A binder for this site on a protein-tyrosine phosphatase from Dermacoccaceae faced a mixed chemical problem. Nonpolar and aromatic side chains, which benefit from burial, lay close to acidic ones, which are costly to take out of water without a polar partner.

The target sequence was: MPLMLFVCTGNICRSPFAERYAAHLYQQVGQTGWEFASAGVGALTGSGIDQFMAAELRARGVDDSGFASRQLTPAVMRTADLIVGMETAHRTYVLEEFPAFVRHTFTLVQLAKAVSAADPHEHGADLVSSIGAYRPRLTDDDDVADPYQRGPEVAARTAEHIAELLDRLIPRLLV

The starting binder was a nanobody: QVQLVESGGGLVQPGRSLRLSCAASGYRSFIFVMAWYRQAPGKQRELVASITHRGGTNYADSVKGRFTISRDNGKNTVYLQMNSLKPEDTAVYYCNVNGPQYWGQGTQVTVSS

Every structure, and every verdict on an edit's effect on binding, came from computation rather than measurement. Residues were numbered sequentially along each chain, not by an antibody scheme. Each trial edited the best binder so far, called the reference, and was compared with it.

## Trial 1: position 32

Phe32Ile underperformed the starting design in silico. In CDR1, the first binding loop, phenylalanine had rested against target Thr9, Val41, Ala89, His90 and Tyr93. The variant could not be placed reliably, perhaps because isoleucine, branched next to the backbone, fitted this pocket poorly.

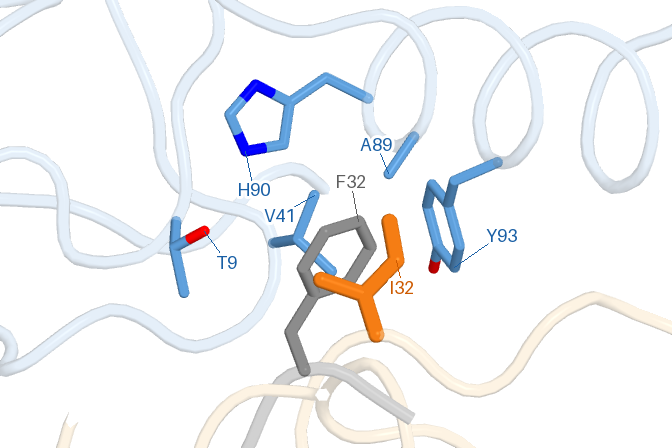
Phe32Ile, old side chain gray and new orange, with target Thr9, Val41, Ala89, His90 and Tyr93 in blue. Throughout, dashed lines are the polar contacts of just the one model drawn; only those that persist from model to model count as bonds in the text.

## Trial 2: position 56

Gly56Asn ranked worse. This CDR2 glycine had only grazed target Tyr148 and Gln149, and the variant had no dependable pose. Asparagine may have crowded the site or strained the loop.

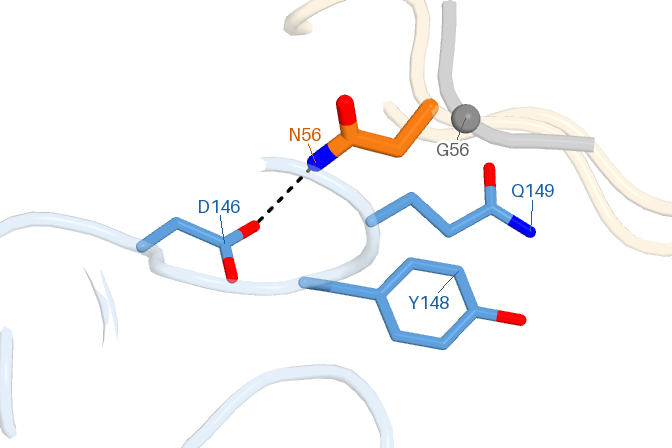
Gly56Asn beside target Asp146, Tyr148 and Gln149.

## Trial 3: positions 54 and 56

Arg54Tyr + Gly56Ala was predicted to impair binding. Neutral tyrosine could not preserve the arginine's salt bridge to target Glu87. That was a plausible cost, but two edits and an uncertain pose left the cause open.

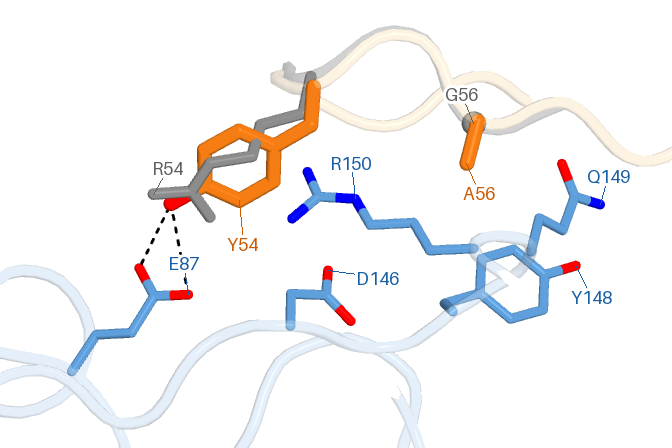
Arg54Tyr + Gly56Ala near target Glu87, Asp146 and Tyr148.

## Trial 4: positions 27 and 98

Tyr27Val + Asn98Ile ranked below the reference. Binder Tyr27 had brushed target Tyr93 and Glu97, while Asn98, in CDR3, lay at the edge of target Val41, Gln71 and Tyr93. No reliable complex emerged, and such faint contacts did not explain the loss.

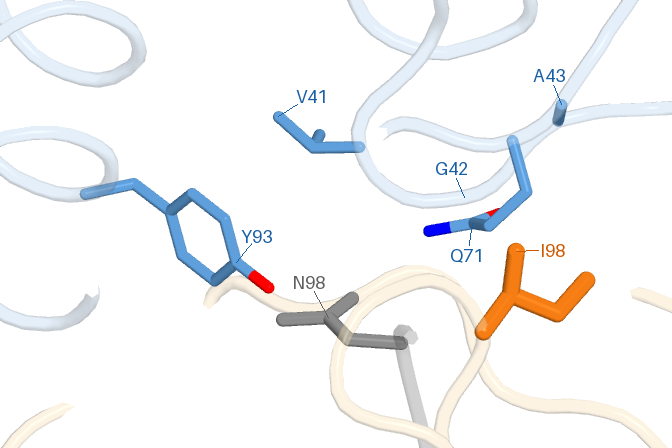
Asn98Ile, laid onto the reference pose, near target Val41, Gln71 and Tyr93.

## Trial 5: positions 27 and 54

Tyr27Ile + Arg54Asn underperformed in silico. Short, uncharged asparagine gave up the salt bridge to target Glu87, and the binder's placement became uncertain. Removing the ring at binder position 27 could also have contributed.

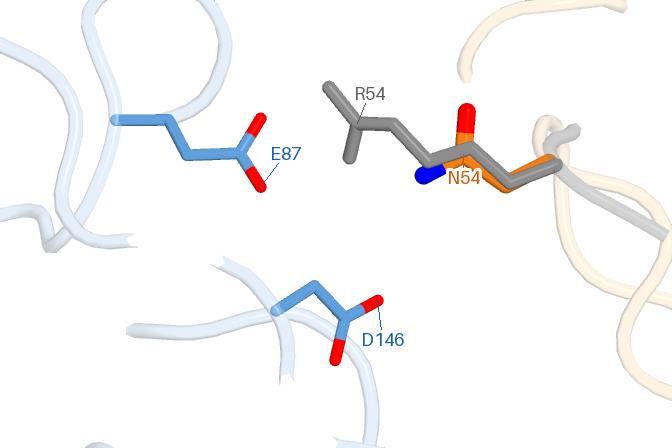
Arg54Asn, laid onto the reference pose, with target Glu87 and Asp146.

## Trial 6: positions 30 and 32

Phe30Ile + Phe32Leu outperformed the starting design in silico and became the reference. Binder Phe30 had hardly reached target Tyr93 and Glu96, whereas isoleucine nestled against Ala89, Thr92 and Tyr93 on the target helix and made a backbone hydrogen bond to Glu96. Binder Leu32 kept all the old pocket contacts except target Thr9.

Elsewhere, binder Arg54 gained a salt bridge to target Asp143, binder Asn58 a hydrogen bond to target Tyr148, and binder Asn98 contact with target Val41. Binder Ser29 no longer leaned on target Tyr93. The smaller nonpolar side chains may have let the loops settle more snugly, though neither edit could be credited alone.

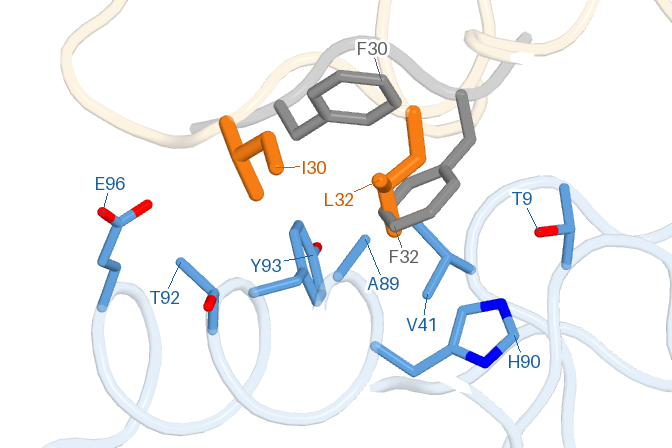
Phe30Ile + Phe32Leu with target Val41, Ala89, His90, Thr92, Tyr93 and Glu96.

## Trial 7: positions 30 and 32

Ile30Lys + Leu32Tyr ranked far worse. Two nonpolar residues that had covered the target helix gave way to a charged chain and a larger, hydroxyl-bearing ring. The pose was unresolved, but buried polar groups or crowding were possible causes.

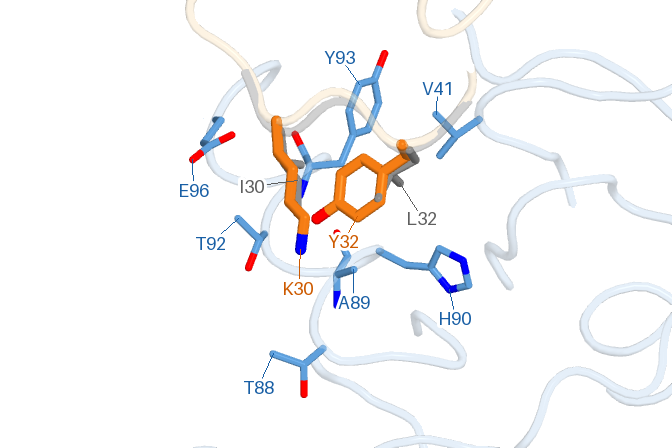
Ile30Lys + Leu32Tyr, laid onto the reference pose, near target Val41, Ala89 and Tyr93.

## Trial 8: positions 30 and 53

For Ile30Arg + His53Tyr, the prediction was impaired binding. Arginine lost isoleucine's helix contacts and merely skimmed target Glu87. Binder His53 had hydrogen-bonded to that glutamate and rested on target Ala89, but tyrosine found no lasting partner.

Binder Ser29 switched its hydrogen bond from target Glu97 to Glu96, and binder Leu32 left target His90. New hydrogen bonds to target Tyr93 and Tyr148 apparently did not compensate.

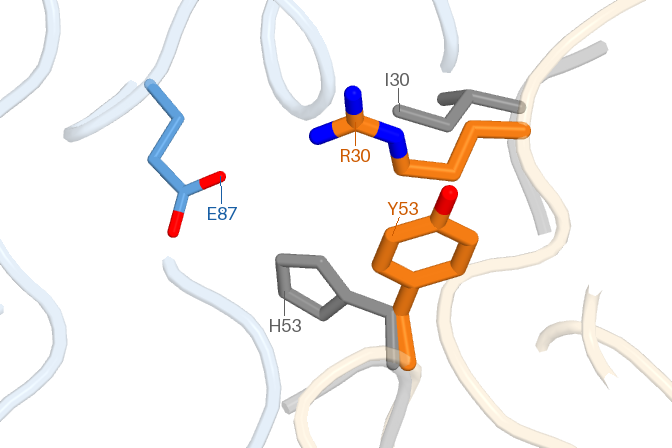
Ile30Arg + His53Tyr with target Glu87, the old binder laid onto the new pose.

## Trial 9: positions 53 and 98

His53Tyr + Asn98Arg underperformed by a wide margin in silico. Besides replacing the histidine bonded to target Glu87, it put a long, charged chain where asparagine had met target Val41 and Tyr93. Arginine may have suited that surface poorly, though no trustworthy pose was available to check.

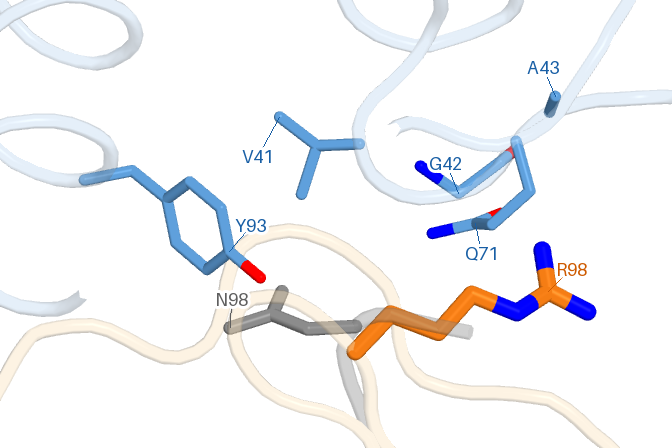
Asn98Arg, laid onto the reference pose, near target Val41, Gln71 and Tyr93.

## Trial 10: position 53

His53Asn ranked about level with the reference and was not kept. The hydrogen bond to target Glu87 disappeared, and only a glancing contact with target Ala89 remained. That bond therefore seemed dispensable, suggesting that the His53Tyr variants had suffered from tyrosine's bulk or from their companion edits.

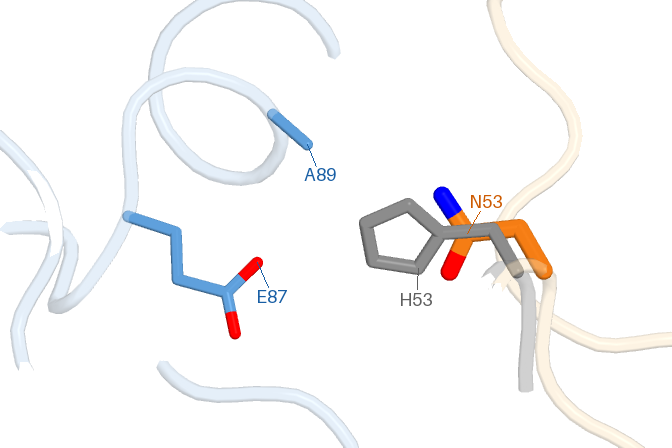
His53Asn beside target Glu87 and Ala89.

## Trial 11: positions 27 and 32

Tyr27Lys + Leu32Pro was predicted to impair binding severely. Binder Tyr27 had been peripheral, but Leu32 had occupied the pocket between target Val41 and the helix. Proline reaches less far and constrains the backbone, making it the likelier reason that no convincing complex emerged.

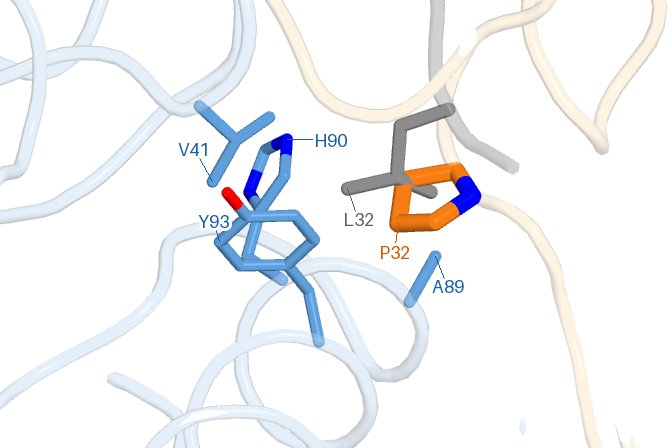
Leu32Pro with target Val41, Ala89, His90 and Tyr93.

## Trial 12: positions 32 and 54

Leu32Asn + Arg54Pro ranked far below the reference. A polar amide replaced the pocket leucine, and proline removed the salt bridges to target Glu87 and Asp143. Either change could have accounted for the decline and the poorly defined pose.

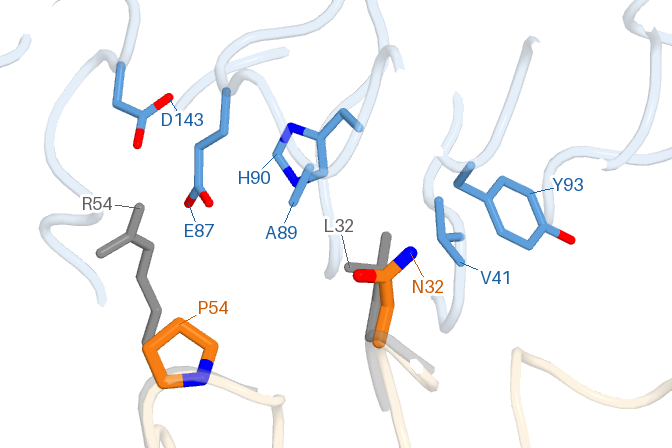
Leu32Asn + Arg54Pro, laid onto the reference pose, with target Val41, Glu87, Tyr93 and Asp143.

## Trial 13: positions 29 and 32

With Ser29Val + Leu32Glu, the binder greatly underperformed in silico. Serine had hydrogen-bonded to target Glu97, and valine offered no hydroxyl. Glutamate brought a charge to leucine's pocket, where burial was probably costly. The variant's placement was too uncertain to separate these effects.

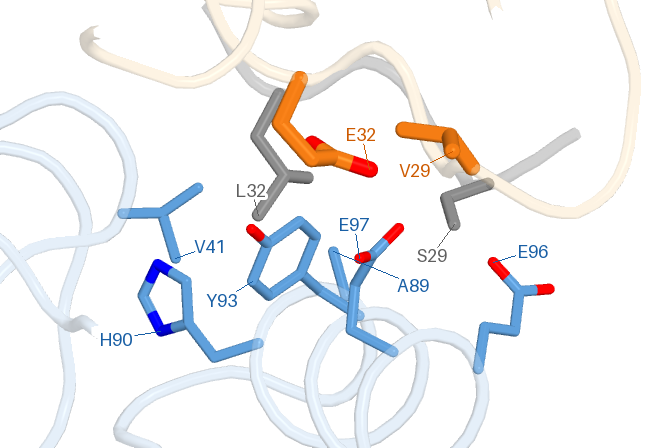
Ser29Val + Leu32Glu near target Val41, His90, Tyr93 and Glu97.

## Trial 14: position 52

Thr52Asp ranked better and was carried forward. The CDR2 threonine had lain against target Thr9, whereas aspartate sat close to target Asp146. Two negative charges would ordinarily repel, so the contacts did not explain the gain.

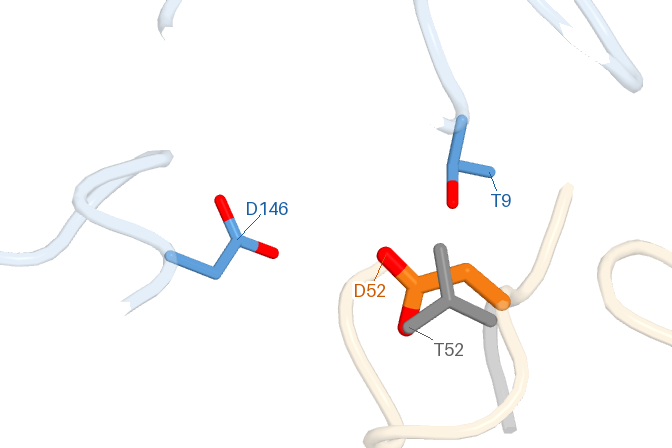
Thr52Asp with target Thr9 and Asp146.

## Trial 15: positions 54 and 56

Arg54His + Gly56Ala was predicted to improve binding, and both edits were kept. Histidine traded arginine's salt bridges with target Glu87 and Asp143 for a hydrogen bond to Glu87 and close contact with Glu87 and Asp146. Alanine rested against target Tyr148, where glycine had made no steady contact.

A salt bridge from binder position 54 thus appeared unnecessary. Gly56Ala had also been part of the unsuccessful third trial, but with a different partner and reference, so neither edit's share could be isolated.

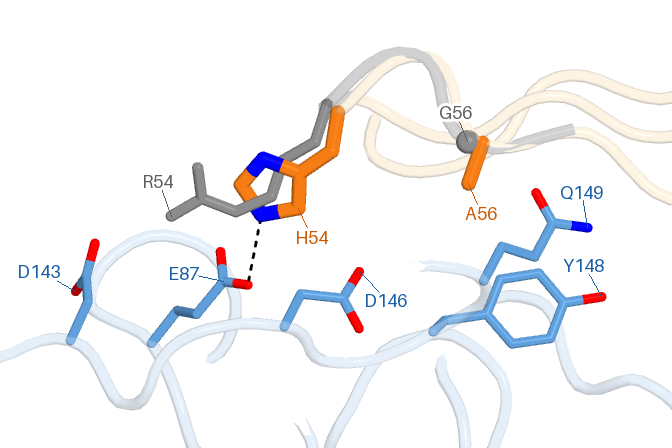
Arg54His + Gly56Ala with target Glu87, Asp143, Asp146 and Tyr148.

## The resulting design

The best design carried Phe30Ile + Phe32Leu + Thr52Asp + Arg54His + Gly56Ala. It ranked far better than the start, with a confidently predicted interface.

Its sequence was: QVQLVESGGGLVQPGRSLRLSCAASGYRSIILVMAWYRQAPGKQRELVASIDHHGATNYADSVKGRFTISRDNGKNTVYLQMNSLKPEDTAVYYCNVNGPQYWGQGTQVTVSS

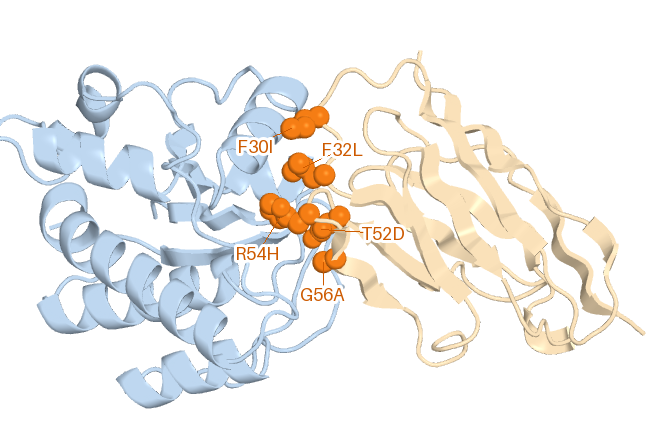
The final complex, target pale blue and binder pale orange, with side chains that differ from the start as orange spheres.

The predictions favored medium-sized nonpolar side chains in CDR1: isoleucine at 30 against the target helix, and leucine at 32 among target Val41, Ala89, His90 and Tyr93. Beside them, binder residues 27 to 29 supplied hydrogen bonds to target Glu96 and Glu97.

In CDR2 they favored aspartate at 52, for unclear reasons, and histidine at 54 facing target Glu87, paired with a small alanine at 56 against target Tyr148. Binder Thr57 and Asn58 hydrogen-bonded to target Gln149 and Tyr148, and binder position 53 accepted histidine or asparagine. In CDR3, compact Asn98 covered target Val41 and Tyr93.

The changes to avoid, by these predictions, were isoleucine at binder position 32 and asparagine at 56. On the weaker evidence of paired edits, so were positive charge at 30, polar or charged residues or proline at 32, tyrosine at 53, tyrosine, asparagine or proline at 54, and the replacements tried for binder Tyr27, Ser29 and Asn98.